Side-chain preferences of a nanobody modelled against TnpV

An aspartate near the C-terminus of the TnpV protein from Bacillota lies where two loops of a designed nanobody meet. The site around it is largely helical, mixes acidic, basic and aliphatic side chains, and takes in the tail of the chain. All structures and outcomes described here are computed predictions, and none has been measured by experiment.

The target sequence is: MSEETLFEKLGVKYIEKDGIFYPLITLGGEENSTDVGKYGRMWMDYIQKEYPQRYRSLVRFGKLHDKATKVNEVAYELLEDIENEWLRKHKPKQSNSFVEMYQLRTQARMIAEEVVLHDVVNCFH

The starting nanobody is: QVQLQESGGGLVQPGGSLRLSCAASGTISRFYNAGWYRQAPGKERELVASIIYKGFADYAESVEGRFTISRDNVKNTLYLQMNSLKPEDTAMYYCRDSYTGSWGQGTQVTVSS

Modelled complex:
């Protein structure tokens, strides 16, 4: 048993089952939380429910987590861009009001997330 | 519905190039998830290219390597650069924004000697 697998060098966690060490690189909730991100996990749920043949293909060829990570990256890029555009167009009436800024940022996030879920996350990839 | 307006079509010789544009009026359509479709006489409308923001662009096999979809966030405009045009590319071209489900009226592309 090698102590220096590629997966160990990448910091991949292992589990032991029947005396065999398996890399914990797929399907786990903690792995989803750390490796693919929030929108990546939401997308995997979406594709599994709506396009199960695509989901099985991605799992079979070992591409599911790579694609989910990309979906998460694109989702956050779009989220931040929409939030920033909203905040450029909607300024507080009182320039130093913490309450107004908090309300604007919260509204920007809500609007941006609705778009991101519709246009990126809940889509075929 | 006339919220989307395609332009840039025309008559071109085989091997030529055209750049189609799709503009959205107002603030509803943003082309974050959008595509170009085409319909030749007697055929069904087919997807030519689609784009999701900065991360994903997909193309029909018949146009791969020749067409490029892109989006200009500042101008809120969707583009289709068409190179190495063939007579088989002759069709009415439509843009679509997924968020609104809106279609444009189309722009004719004709590839002929």
């Amino acid at each position: 048993m090698s102590e220096e697998t590629l997966f160990e060098k990448l910091g991949v966690k292992y589990i032991e089952k029947d005396g065999i060490f398996y890399p914990l690189i797929t399907l786990g909730g903690e792995e989803n939380s750390t490796d693919v991100g929030k929108y990546g996990r939401m997308w995997m749920d979406y594709i599994q429910k709506e396009y199960p043949q695509r989901y099985r293909s991605l799992v079979r060829f070992g591409k599911l987590h790579d694609k989910a990570t990309k979906v998460n990256e694109v989702a956050y890029e779009l989220l931040e861009d929409i939030e920033n555009e909203w905040l450029r167009k909607h300024k507080p009436k009182q320039s130093n009001s913490f309450v107004e800024m908090y309300q604007l940022r919260t509204q920007a996030r809500m609007i941006a997330e609705e778009v991101v879920l519709h246009d990126v996350v809940n889509c075929f990839h | 519905q006339v919220q989307l307006q395609e332009s840039g079509g025309g008559l071109v010789q085989p091997g030529g190039s055209l750049r189609l544009s799709c503009a959205a009026s107002g603030t509803i359509s943003r082309f974050y998830n959008a595509g170009w479709y085409r319909q030749a006489p007697g055929k069904e409308r087919e997807l030519v290219a689609s784009i999701i923001y900065k991360g994903f662009a997909d193309y029909a096999e018949s146009v791969e390597g020749r067409f490029t979809i892109s989006r200009d966030n500042v101008k809120n405009t969707l583009y289709l650069q068409m190179n190495s045009l063939k007579p088989e590319d002759t069709a009415m071209y439509y843009c679509r924004d997924s968020y609104t489900g809106s279609w444009g009226q189309g722009t004719q592309v004709t590839v002929s000697s």

That aspartate is target D119, contacted by binder Y32 and N33 in CDR1 and Y99 in CDR3. In CDR2, binder I52 rests on target V120, binder Y53 hydrogen-bonds to target D81, and binder F56 reaches target H125. Binder R30 pairs with target E85. Each candidate is compared with the parent sequence, the best design at that point.

The first candidate, S98K in CDR3, is predicted to be a better binder. The serine only grazes target H118, whereas the lysine hydrogen-bonds to its backbone and lies against target C123. The longer side chain presumably brings a donor within reach of the carbonyl. K98 enters the parent sequence.

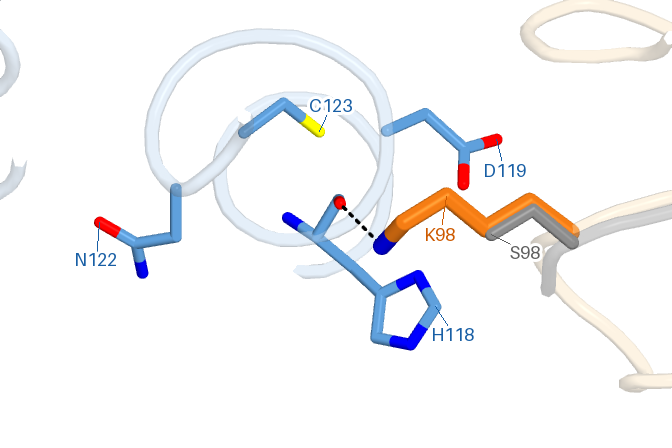
S98K beside target H118, D119, N122 and C123, with the old side chain gray, the new one orange and target residues blue. The close-ups each come from a single predicted structure, whose polar contacts are dashed; the text follows the consensus of the predictions, so the two can differ.

According to the structural model, F56L in CDR2 decreases binding. The phenylalanine spans target K70, V71, V74 and H125, while leucine keeps only K70 and V74. Binder I52 picks up target H125, but this apparently does not replace the broad surface of the ring.

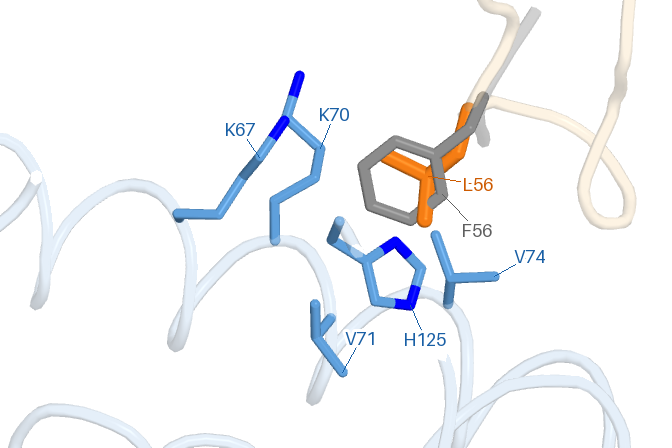
F56L with target K70, V71, V74 and H125.

The I52Y variant shows far poorer predicted binding. This CDR2 residue leaves target V120 for V74 and H125, hydrogen-bonding to the histidine. The pose shifts, so that binder D58 gains contacts with target K67 and H125, while binder Y32 loses target L78, I82 and V115. The bulkier residue seems to cost more in hydrophobic packing than the new bonds repay.

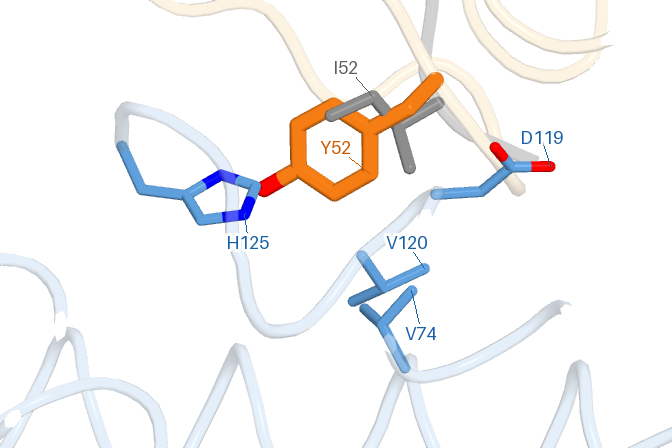
I52Y with target V74, D119, V120 and H125.

Against the target, K54A is expected to make a much worse binder. In the parent sequence this CDR2 lysine only skims target E77 and D81, yet the variant cannot be placed reliably. Direct contact explains little here, although a positive charge near two carboxylates may help at a distance.

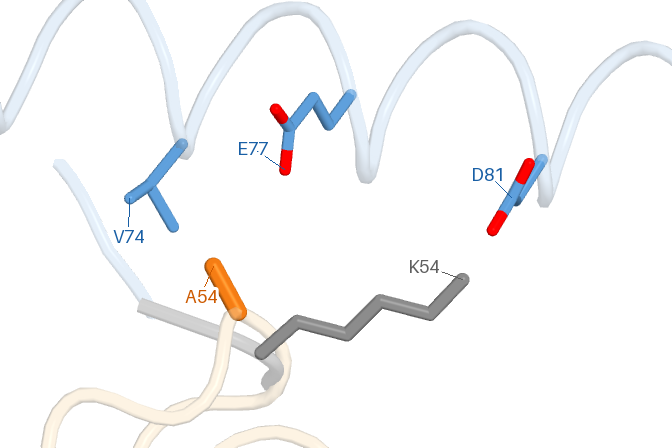
K54A laid onto the parent pose, near target V74, E77 and D81.

Together, F56Y and K98Q probably impair binding severely, as modelled. One swap adds a hydroxyl to the ring lying on target V71 and V74, and the other shortens and neutralizes the side chain that reaches target H118. No dependable pose emerges, and the two effects cannot be separated.

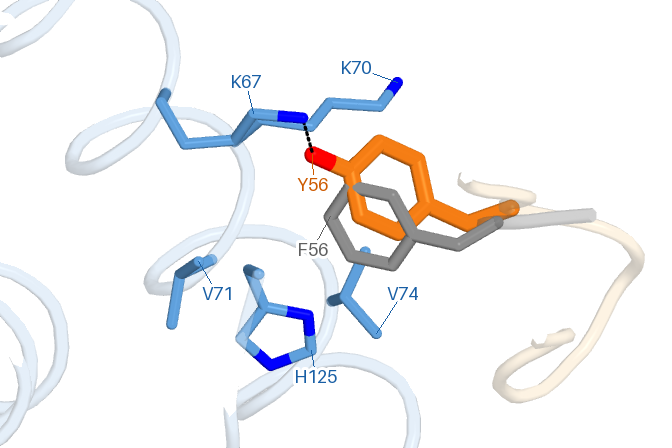
F56Y with target K70, V71, V74 and H125.

It seems that K98T, when placed in the parent sequence, is highly unfavorable to predicted binding. The geometry of the complex becomes uncertain. Threonine is short and branched, and is unlikely to reach the target H118 backbone or C123 as lysine does.

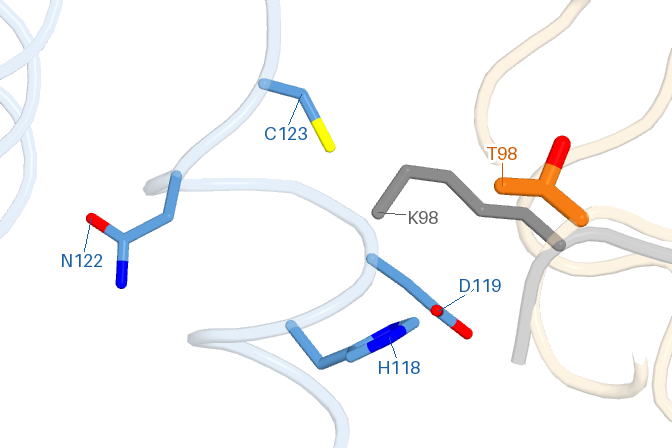
K98T with target H118, D119, N122 and C123.

The next candidate, Y99L in CDR3, is predicted to be a far worse binder. The tyrosine covers target V115, H118 and D119, and with leucine the model settles on no clear arrangement. A compact, branched side chain may fit this stretch of helix poorly.

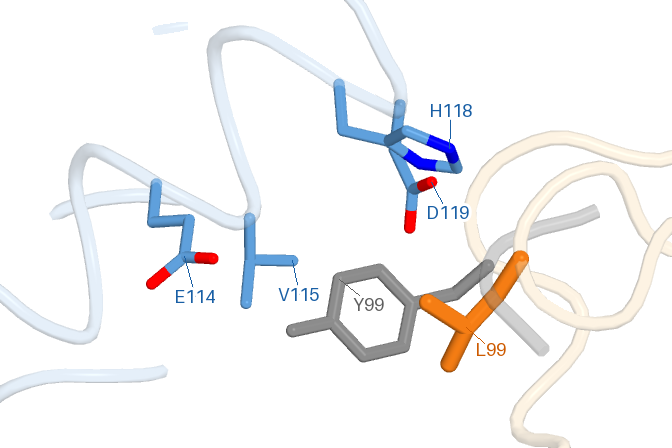
Y99L with target E114, V115, H118 and D119.

According to the model, K98W sharply decreases binding. Tryptophan replaces the flexible amine that reaches target H118 with a large, rigid ring, and no trustworthy pose results. Size alone therefore seems not to be what lysine contributes.

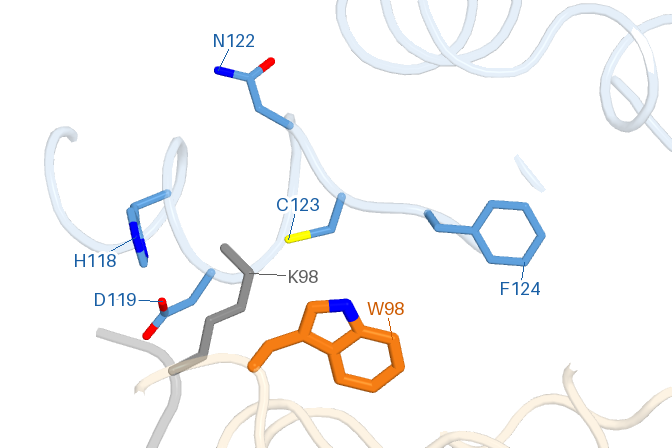
K98W with target H118, N122, C123 and F124.

The variant combining F56L and Y99S shows poorer computed binding. Binder L56 again lacks target V71 and H125, and binder S99 trades the ring's packing for a hydrogen bond to target D119. Binder R30 also loses its salt bridge, and binder K98 its hold on target H118 and C123. Since F56L is unfavorable alone, the serine's share is unclear.

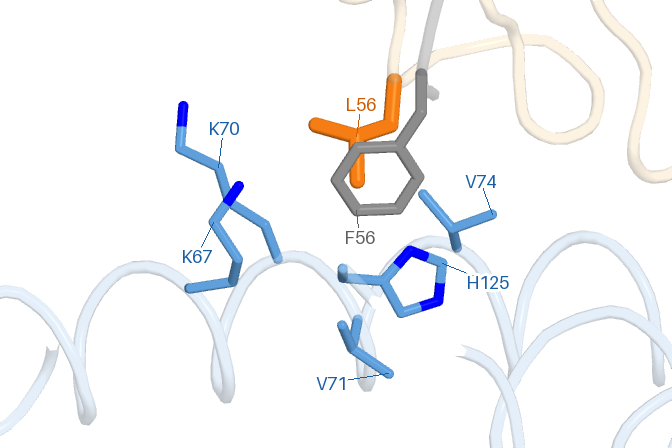
The F56L swap of this pair, with target K70, V71, V74 and H125.

Y32V, in CDR1, makes for a much worse binder in the prediction. The tyrosine lies across target L78, I82, V115 and D119, and the valine variant finds no well-defined position. In this parent sequence, the ring may be needed to cover that mostly hydrophobic patch.

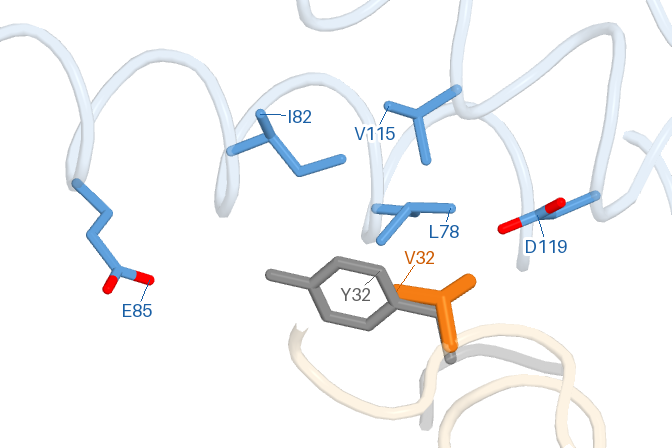
Y32V with target L78, I82, V115 and D119.

Y53T is expected to impair binding greatly. This CDR2 tyrosine rests on target E77, L78 and D81 and hydrogen-bonds to the last. Threonine retains a hydroxyl but probably lacks the reach and surface to do the same, and its complex is unresolved by the model.

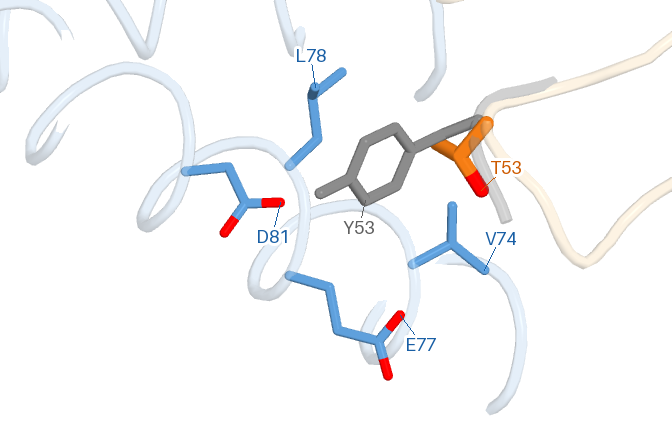
Y53T laid onto the parent pose, with target V74, E77, L78 and D81.

Placed in the parent sequence, N33D seems strongly unfavorable to modelled binding. The CDR1 asparagine sits against target D119 and hydrogen-bonds to its backbone. The variant has no reliable pose, plausibly because aspartate sets one negative charge beside another.

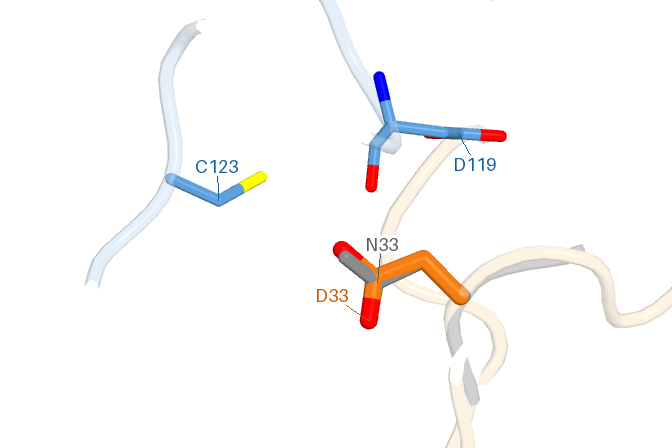
N33D laid onto the parent pose, beside target D119 and C123.

The K54G candidate is predicted to be a far worse binder. Like alanine, glycine removes the charge near target E77 and D81 and leaves the placement in doubt. The shared result suggests that losing lysine matters more than any flexibility glycine adds.

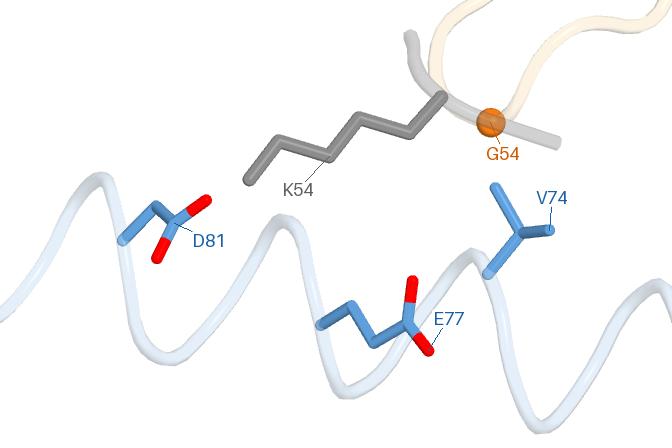
K54G with target V74, E77 and D81.

In the structural model, K98Q with Y99L greatly decreases binding. Both swaps alter CDR3 side chains that contact target H118, and no convincing complex forms. Y99L is very damaging alone, so this candidate says little about glutamine.

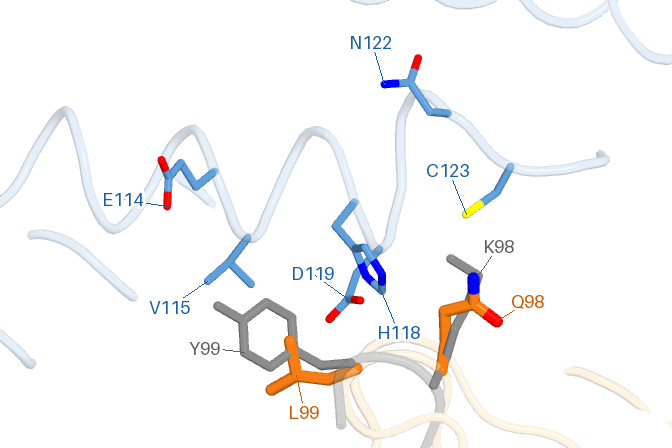
K98Q and Y99L with target V115, H118, D119 and C123.

The F31Y variant shows better predicted binding. Neither ring makes steady contact with the target from this CDR1 position, so local contacts do not explain the gain. Elsewhere, binder L47 meets target F124, binder I52 meets target H125, and binder D58 forms a salt bridge with target K67. These may outweigh the lost packing of binder Y32 and F56 on target I82 and V71, respectively, and the lost hydrogen bond from binder K98. Y31 joins the parent sequence.

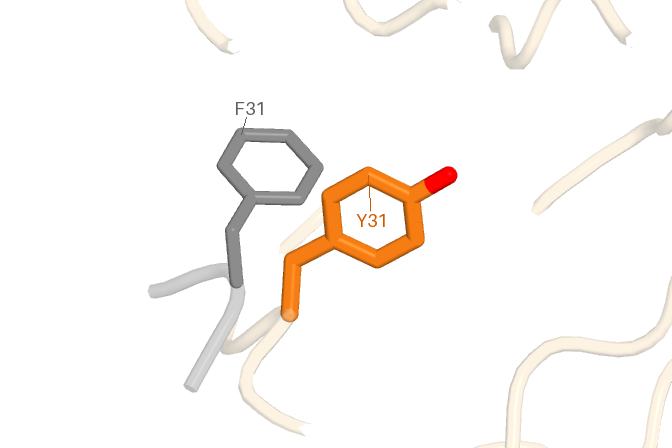
F31Y, with no target residue close enough to be drawn.

Against the target, Y53F makes for a worse binder in the model. The ring still lies on target V74, E77, L78 and D81, but the hydrogen bond to D81 is gone. A new salt bridge from binder D58 to target R54 does not compensate, which suggests that the hydroxyl itself is useful.

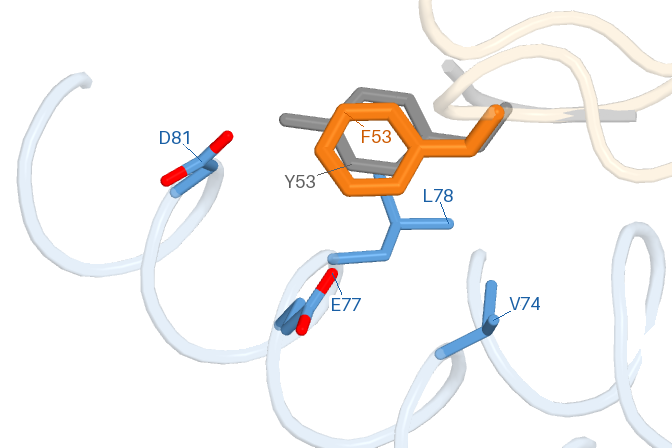
Y53F with target V74, E77, L78 and D81.

D58H is predicted to impair binding severely. This CDR2 aspartate pairs with target K67, rests on target F124 and H125, and hydrogen-bonds to the latter. Histidine is larger and lacks the negative charge, which may be why the variant cannot be positioned with confidence.

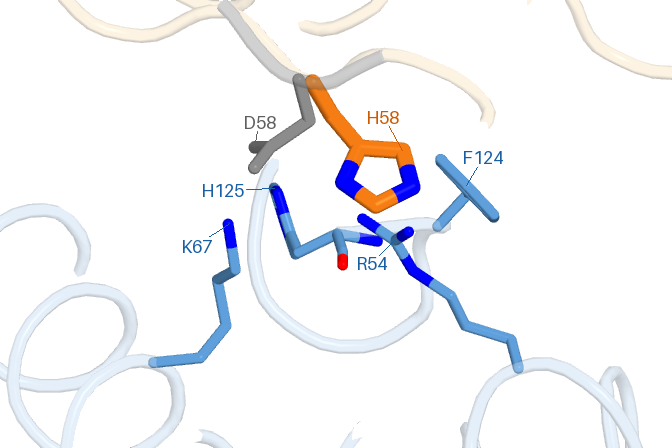
D58H laid onto the parent pose, with target R54, K67, F124 and H125.

It seems that Y32S is favorable to predicted binding. In the present parent sequence the tyrosine only brushes target L78 and D119, and serine stays in marginal contact with D119. Binder R30 and D58 gain salt bridges to target D81 and R54, respectively, and the backbone of binder N33 bonds to target D119. Removing a now underused ring may let the loop settle. The Y32V result predates F31Y, so the contrast could reflect either background or side chain. S32 is kept.

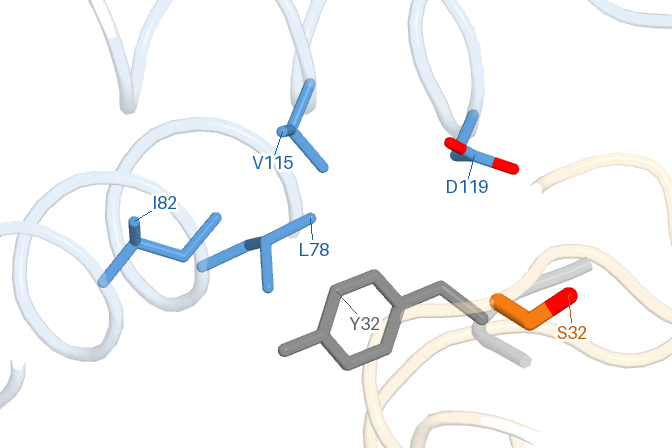
Y32S with target L78, I82, V115 and D119.

The candidate pairing N33A with Y99M is predicted to be a better binder. Binder A33 loses the side-chain hydrogen bond but keeps its backbone bond and packing with target D119. Binder M99 also touches target D119, though it gives up a backbone bond to it and the contact with target V115. Binder S50 and K98 gain hydrogen bonds to the backbones of target F124 and N122, respectively. A closer fit to the tail may explain the gain, but neither swap can be credited alone. Both are kept.

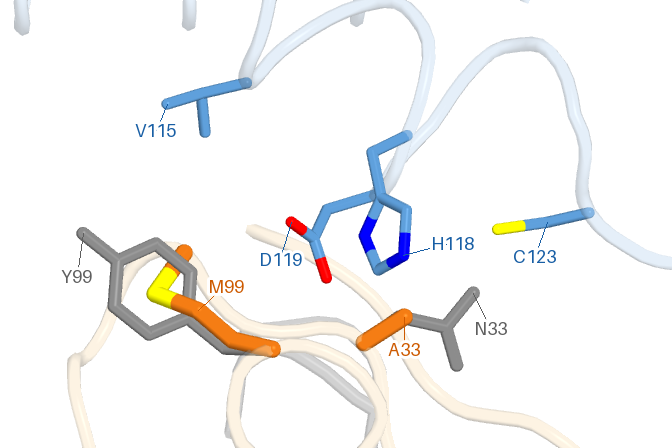
N33A and Y99M with target V115, H118, D119 and C123.

The best design overall carries F31Y, Y32S, N33A, S98K and Y99M. It is predicted to bind far better than the starting nanobody, with a confidently modelled interface.

Its sequence is: QVQLQESGGGLVQPGGSLRLSCAASGTISRYSAAGWYRQAPGKERELVASIIYKGFADYAESVEGRFTISRDNVKNTLYLQMNSLKPEDTAMYYCRDKMTGSWGQGTQVTVSS

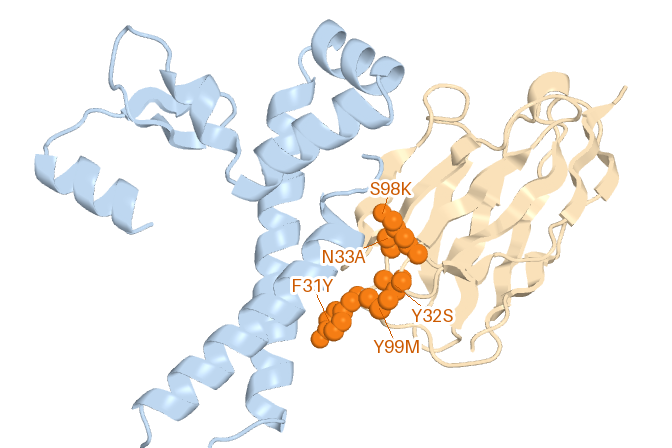
The final complex, with the target pale blue, the binder pale orange and side chains that differ from the start as orange spheres.

Against the helices of TnpV, the predictions favor aromatic side chains: binder F56 on target K70 and V74, and binder Y53 with its hydroxyl on target D81. In the final model, binder Y31 also covers target L78 and I82 and bonds to target D81 and E85, and alongside it a small serine is preferred to tyrosine at binder position 32. The predictions further favor complementary charges, with binder K54 facing target E77 and binder D58 facing target K67, and a long, flexible lysine at binder position 98 to reach the backbone of target H118 and N122. Beside target D119, they favor alanine and methionine together at binder positions 33 and 99.

They disfavor an acid at binder position 33, tyrosine in place of the compact binder I52, and leucine at binder position 56 or 99. They also weigh against removing the ring or hydroxyl of binder Y53, and against every tested replacement of binder K54, D58 and K98.